Client: The target is a bacterial RNA-directed DNA polymerase (reverse transcriptase), possibly one domain of it: MNKAKPYEISKNIVLEAFQRVKANKGAAGIDGESLENFEADLKKNLYKIWNRMSSGSYFPPPVKAVEIPKKDGGKRILGVPTVSDRVAQMTAKIYFEPQVGE

The starting minibinder is: MNEEEFEKYKKEAEEILKELEKKIKDEKLSEEERKEAAKNYIGYGYLAAFNLLKNGRLKEFKKIFSKARSYDKEYN

Modelled complex:
């Protein structure tokens, strides 16, 4: 009987994260096209995410806010995360879910 | 792991999360805008918390994780 390593991520969690991101399809107009490209090379893309998160080194660049030019008050709108970043975010969410009653 | 790279990430993530929390609490924004800010906070927050945990920053992990989970429960 082997103990699981602390903070270990299974590849199945990363796949489930992608499936949840895909199911939220309304998340991106432009991302809809990006989602297709991501899925065209799915196995490689998920492996990269899994590998980086497993080493604690998945550091997405900051998503800068895009100001809408015609709005007063200088409001900032956070840019839409990439498909990869959304999968990583969902992977982290699923990782923490076991503490929630089923 | 390059500690300098991690600290840059941590600082930028904290700034983004602070900005998002200001939007969540901004009564002048529409409910749709505040809900979108909360969605973004939850996503970035769980990822940031995970990275903090992986890098042994337990105090900072607990702070960010509890906020992200609180917003997750409120908005989902």
């Amino acid at each position: 009987m082997n103990k699981a390593k602390p903070y270990e991520i299974s590849k199945n969690i990363v796949l489930e994260a992608f499936q949840r991101v895909k199911a939220n399809k309304g998340a991106a107009g432009i991302d809809g096209e990006s989602l297709e490209n991501f899925e065209a090379d799915l196995k490689k893309n998920l492996y990269k995410i899994w590998n980086r998160m497993s080493s604690g080194s998945y550091f997405p660049p900051p998503v800068k806010a895009v100001e809408i030019p015609k709005k007063d008050g200088g409001k900032r709108i956070l840019g839409v995360p990439t498909v990869s970043d959304r999968v990583a975010q969902m992977t982290a969410k699923i990782y923490f879910e076991p503490q929630v009653g089923e | 792991m390059n500690e300098e790279e991690f600290e840059k990430y941590k600082k930028e993530a904290e700034e983004i999360l602070k900005e998002l929390e200001k939007k969540i609490k901004d009564e002048k924004l529409s409910e749709e805008e505040r809900k979108e800010a909360a969605k973004n906070y939850i996503g970035y927050g769980y990822l940031a918390a995970f990275n903090l945990l992986k890098n042994g920053r337990l105090k900072e992990f607990k702070k960010i994780f509890s906020k992200a989970r609180s917003y997750d429960k409120e908005y989902n």

Consultant: All structures and outcomes here are computed predictions, and none has been confirmed by experiment.

Client: What happens with the binder changes K28R, A49V and R69K?

Consultant: K28 has no steady target contact, while A49 grazes target F96 and R69 grazes target V100. The mutant is predicted to bind far worse, so the starting design stays. V49 and K69 sit closer against those partners and R28 remains free, but contacts with target S57, F59 and L78 are lost elsewhere. No single change can be blamed.

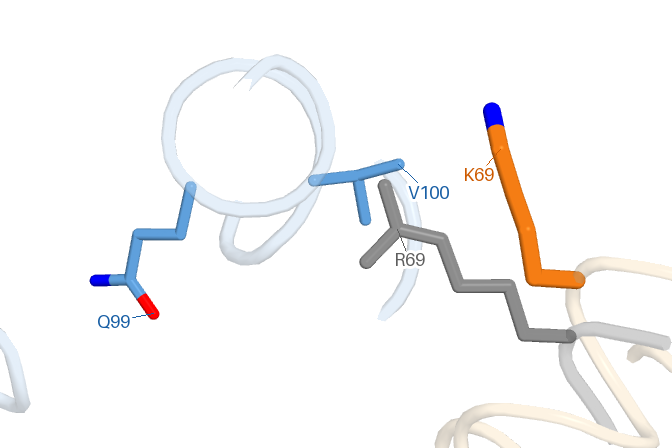
R69K is shown near target Q99 and V100, with the old side chain gray, the new one orange and target residues blue. Only one of the repeated predictions is pictured each time, with dashes for its possible hydrogen bonds; the text counts only contacts that most of the models share.

Client: What about F50K?

Consultant: F50, on the binder's second helix, nestles among target I9, M53, Y95 and F96. Lysine is predicted to weaken binding greatly. It hydrogen-bonds to the backbone of target Y7 but loses M53, and this greasy pocket probably suits an aromatic ring better than a charge.

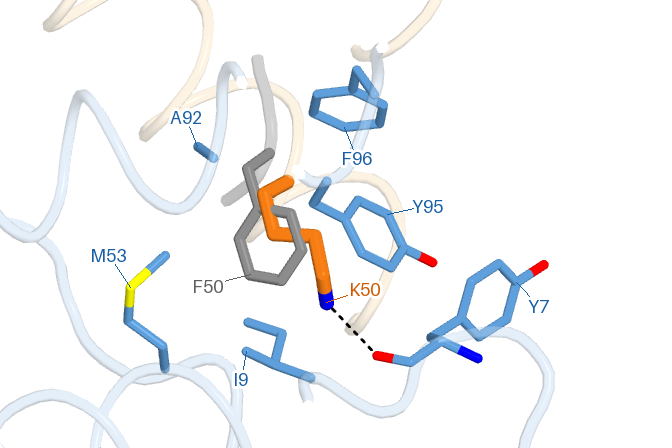
F50K is shown with target Y7, I9, M53, Y95 and F96.

Client: And F50I with N51I and L53Y?

Consultant: Beside F50 in its pocket, N51 bonds to the backbone of target Y58 and touches target F59, while L53 meets target Y7. This mutant is predicted to bind worse. The binder shifts, with Y53 reaching target A4 and K5, I50 losing target I9 and Y95, and I51 giving up the hydrogen bond. The new contacts apparently fall short of replacing the old.

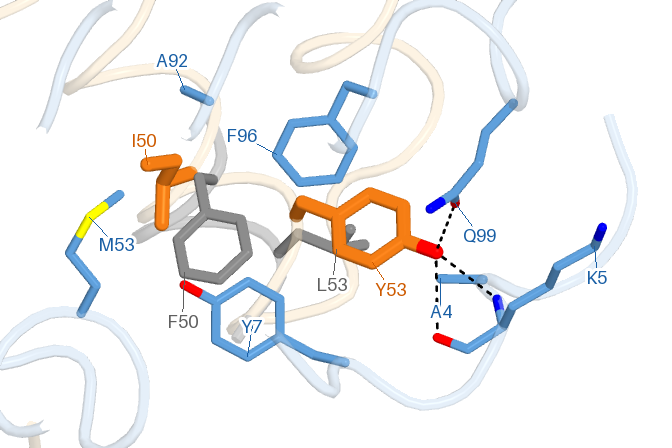
F50I and L53Y are shown with target A4, K5, Y7, M53 and F96.

Client: How do F6Y, K23M and F65L fare?

Consultant: On the first helix, F6 touches target F59, and K23 skims target R76 and L78. F65, on the third, rests on target F96. Together the changes are predicted to strengthen binding, making this the best design so far. Y6 and L65 keep their partners, and M23 has no steady contact. Binder Y44 gains target P60 and P61, and N51 adds a bond to the backbone of target G56. Better seating of the second helix may explain the gain, though no change can be credited alone.

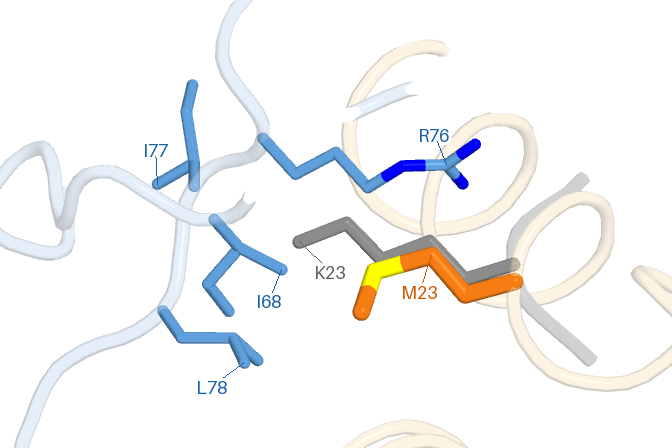
K23M is shown near target R76 and L78.

Client: Building on that design, what does L47F do?

Consultant: L47, on the second helix, fits between target Y58, P60, A88 and Q89. The change is predicted to be very damaging. The ring reaches target M53 but leaves Y58 and Q89, suggesting a poor match to the shape of this hollow.

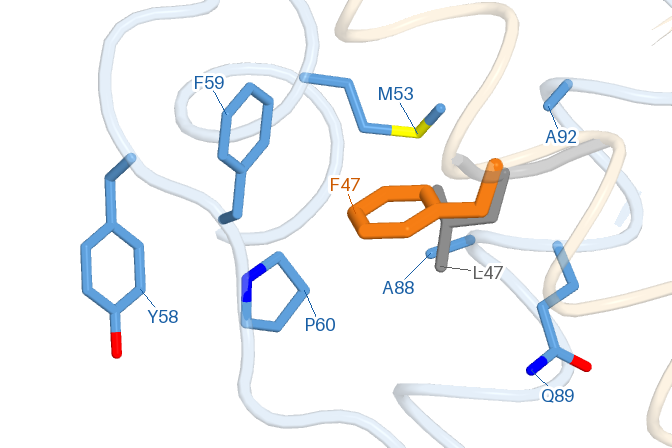
L47F is shown with target M53, Y58, P60, A88 and Q89.

Client: And N40L?

Consultant: N40, earlier on that helix, touches target L78. Leucine is predicted to be tolerated, with binding about unchanged, and is not carried forward. It adds target P81, a contact that seems to bring little net benefit.

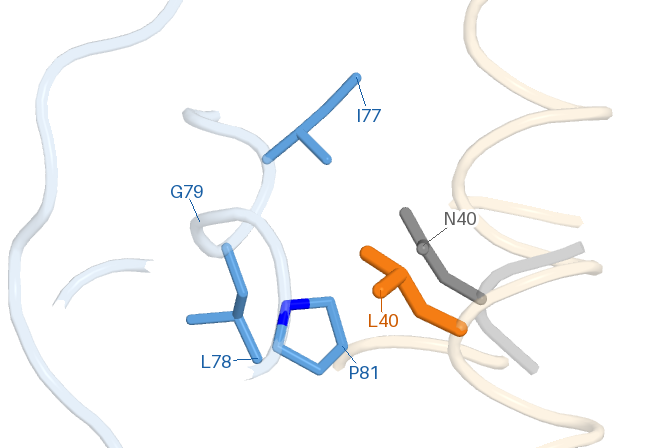
N40L is shown beside target L78 and P81.

Client: What about Y9L?

Consultant: Y9, on the first helix, lies against target F59. The mutant is predicted to bind far better and becomes the best design so far. L9 keeps that contact, while binder I16, L20 and Y44 gain target P61, L78 and P81, respectively. The smaller side chain may let the helices settle closer to the target.

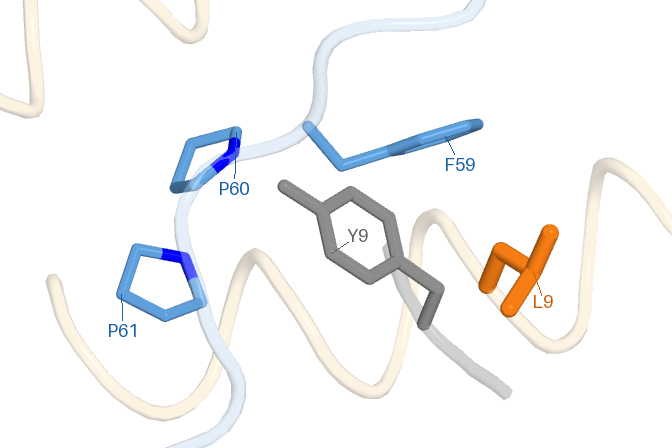
Y9L is shown with target F59, P60 and P61.

Client: With L9 in place, what comes of E12R, R69K and D72G?

Consultant: E12 grazes target P62. On the third helix, R69 now bonds to the backbone of target F96, and D72 forms a salt bridge with target K93. The combination is predicted to weaken binding sharply. R12 leans on target P62, but both polar links disappear, which probably outweighs that gain.

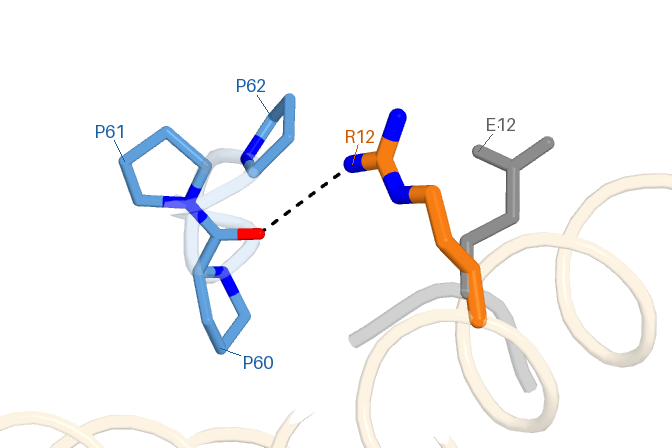
E12R is shown near target P60, P61 and P62.

Client: And E15R?

Consultant: E15, on the first helix, only brushes target V63. Arginine is predicted to bind worse. It has no steady contact, and binder I16 and Y44 lose partners, but the local contacts do not explain why.

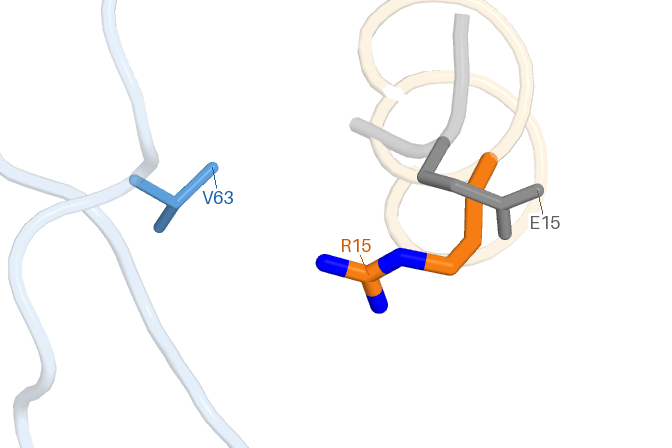
E15R is shown near target V63.

Client: How does L47T fare?

Consultant: L47 occupies the hollow lined by target Y58, P60, A88 and Q89. Much weaker binding is predicted. Threonine loses target P60 and is probably too short and polar. Given the phenylalanine result too, the site appears to need leucine's particular size and shape.

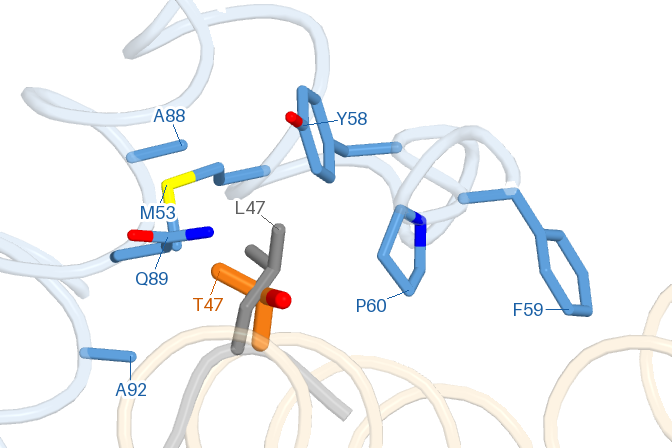
L47T is shown with target Y58, P60, A88 and Q89.

Client: What does D72Y do?

Consultant: D72 pairs with the positive charge of target K93. This change is predicted to be highly damaging. Tyrosine still lies against that lysine, but a neutral ring cannot form the salt bridge, the likely source of the loss.

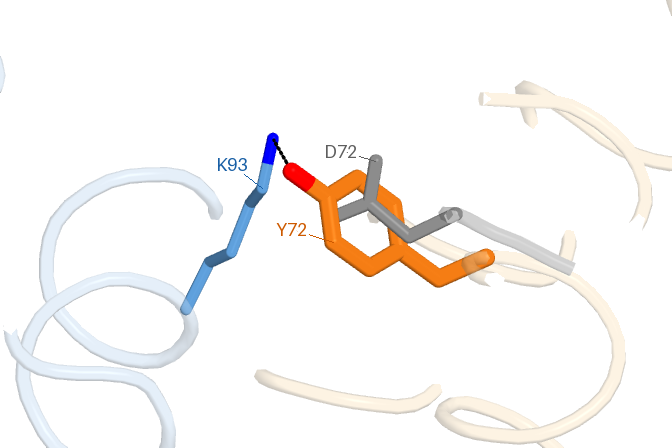
D72Y is shown beside target K93.

Client: And Y44F?

Consultant: Y44, on the second helix, spans target P60, P61, P81 and Q89. Removing its hydroxyl is predicted to weaken binding greatly. Phenylalanine retains only target P60 and P61, so the hydroxyl may supply the reach and polarity needed for the rest of the site.

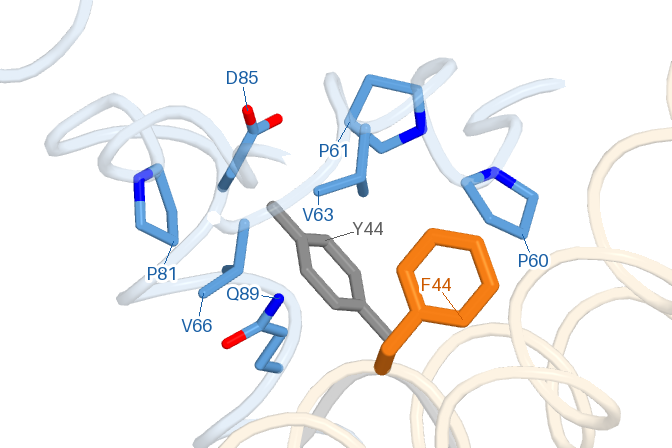
Y44F is shown with target P60, P61, P81 and Q89.

Client: What about I16W, K54H and D72E together?

Consultant: I16 touches target P61, V63 and L78, K54 bonds to the backbone of target Y7 and S54, and D72 pairs with target K93. The mutant is predicted to bind far worse. E72 keeps the salt bridge, but H54 loses the bond to target Y7, and W16 trades target P61 for P62 and K64. Either the lost bond or the added bulk could matter, but the effects cannot be separated.

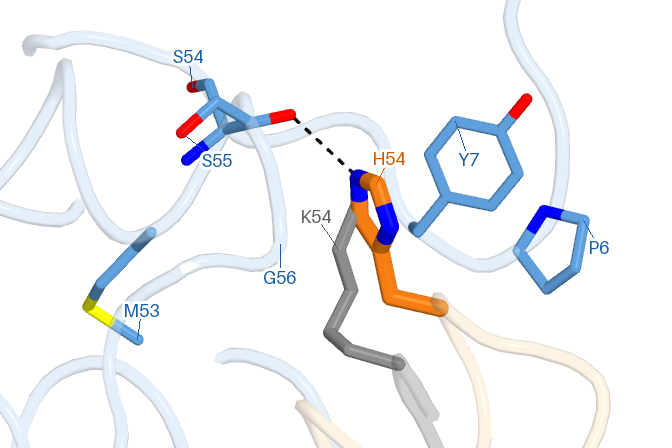
K54H is shown with target Y7, S54, S55 and G56.

Client: And L65T?

Consultant: L65 rests against target F96. A large loss of binding is predicted. Threonine hardly reaches the ring, which probably needs a longer nonpolar neighbor.

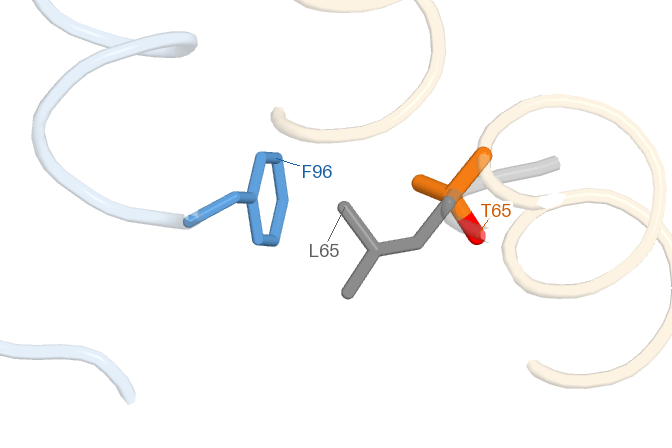
L65T is shown beside target F96.

Client: What happens with E12D, A48E and L65V?

Consultant: E12 skims target P62, A48 sits against target P60, and L65 meets target F96. These changes are predicted to be very damaging. D12 and V65 have no steady contact, and E48 merely grazes target F59. Shortening position 65 and putting a charge in the snug space at 48 may both contribute.

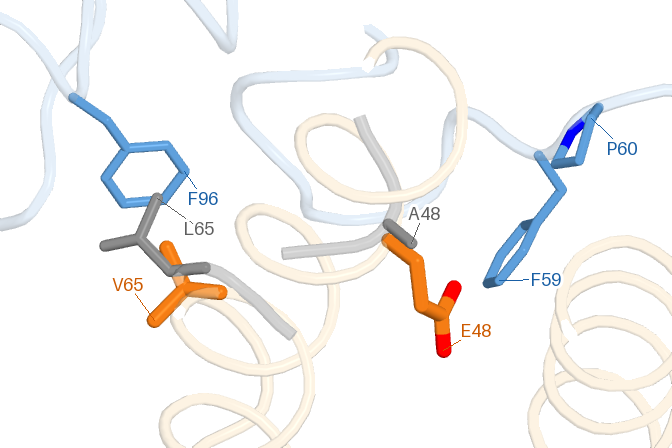
L65V and A48E are shown with target F59, P60 and F96.

Client: How about F50P?

Consultant: F50 fills the pocket of target I9, M53, Y95 and F96. Proline is predicted to bind far worse. It touches only target Y7 and F96, and the binder shifts. It probably leaves the pocket underfilled and distorts the helix.

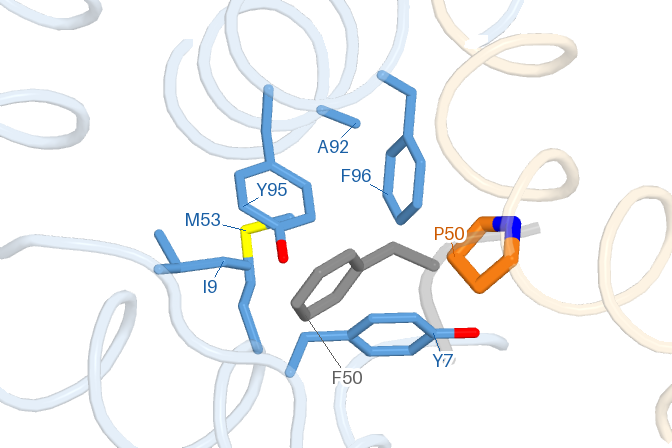
F50P is shown with target Y7, I9, M53, Y95 and F96.

Client: And E19M, L20Y and Y46K?

Consultant: E19 brushes target V63, L20 contacts target L78, and Y46 lies over target A92 and K93. The trio is predicted to weaken binding substantially. M19 and Y20 make only glancing contacts, while K46 keeps the old partners and adds target F96. Repulsion from target K93 and the lost leucine contact are both plausible causes.

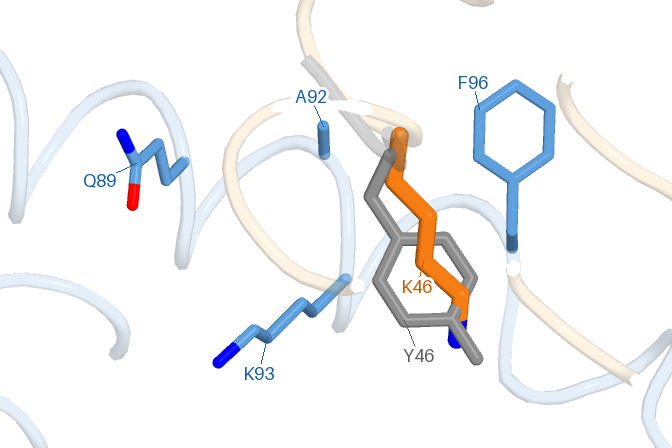
Y46K is shown with target A92, K93 and F96.

Client: What do Y44L, L53I and K54Q do?

Consultant: Y44 spans target P60, P61, P81 and Q89, L53 touches target Y7 and F96, and K54 bonds to the backbone of target Y7 and S54. Far weaker binding is predicted. L44 keeps only target P60, I53 keeps only target Y7, and Q54 moves a backbone bond from target Y7 to M53. Thinner packing along the second helix is a likely reason.

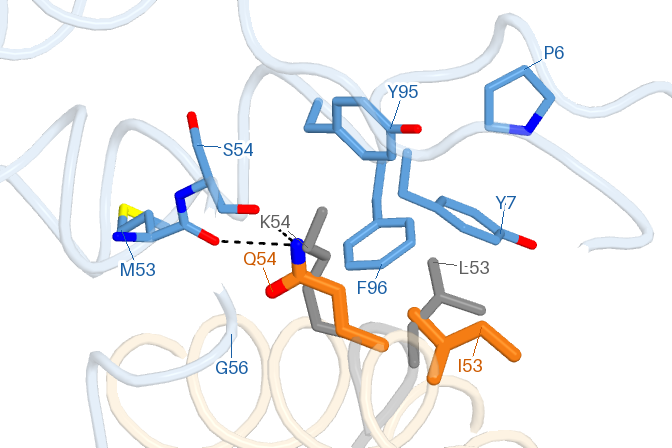
K54Q and L53I are shown with target Y7, M53, S54 and F96.

Client: And R69Q?

Consultant: R69 hydrogen-bonds to the backbone of target F96. The mutant is predicted to bind much worse. Glutamine only skims that residue, probably because it is too short to make the bond.

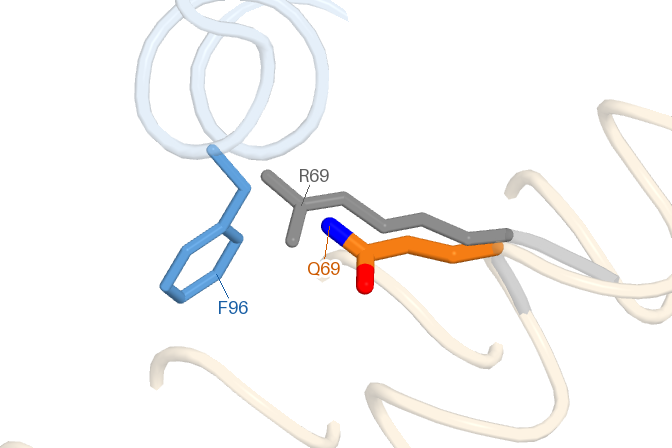
R69Q is shown beside target F96.

Client: Which design is best overall?

Consultant: The one carrying F6Y, Y9L, K23M and F65L, which is predicted to bind far better than the start, with a confidently modelled interface: MNEEEYEKLKKEAEEILKELEKMIKDEKLSEEERKEAAKNYIGYGYLAAFNLLKNGRLKEFKKILSKARSYDKEYN

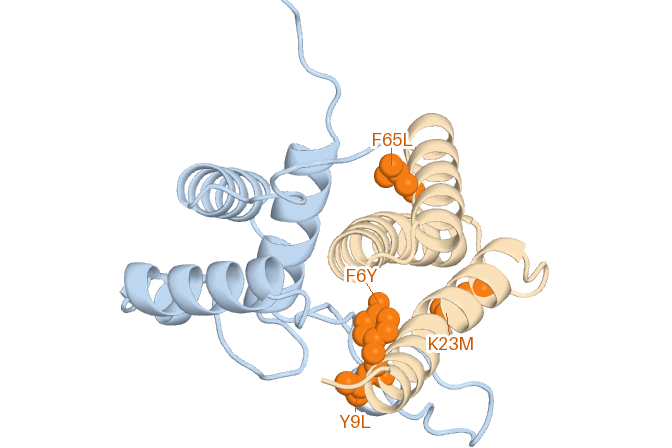
The whole final complex is shown with the target pale blue, the binder pale orange and side chains that differ from the start as orange spheres.

Client: What does this target want from a binder?

Consultant: The predictions favor a closely fitted second helix, with phenylalanine at 50 in the pocket around target M53 and F96, leucine at 47 beside target P60, and tyrosine at 44 reaching target P81 and Q89. Binder N51 and K54 add bonds to the target backbone, though neither is changed alone.

On the flanking helices, they favor leucine over tyrosine at 9 against target F59, a sizable nonpolar residue at 65, arginine at 69 for the backbone of target F96, and aspartate at 72 opposite target K93. They disfavor charge or proline at 50, a larger or smaller side chain at 47, shortening 65 or 69, and removing the hydroxyl at 44 or the charge at 72. New contacts elsewhere are not expected to make up for losing these.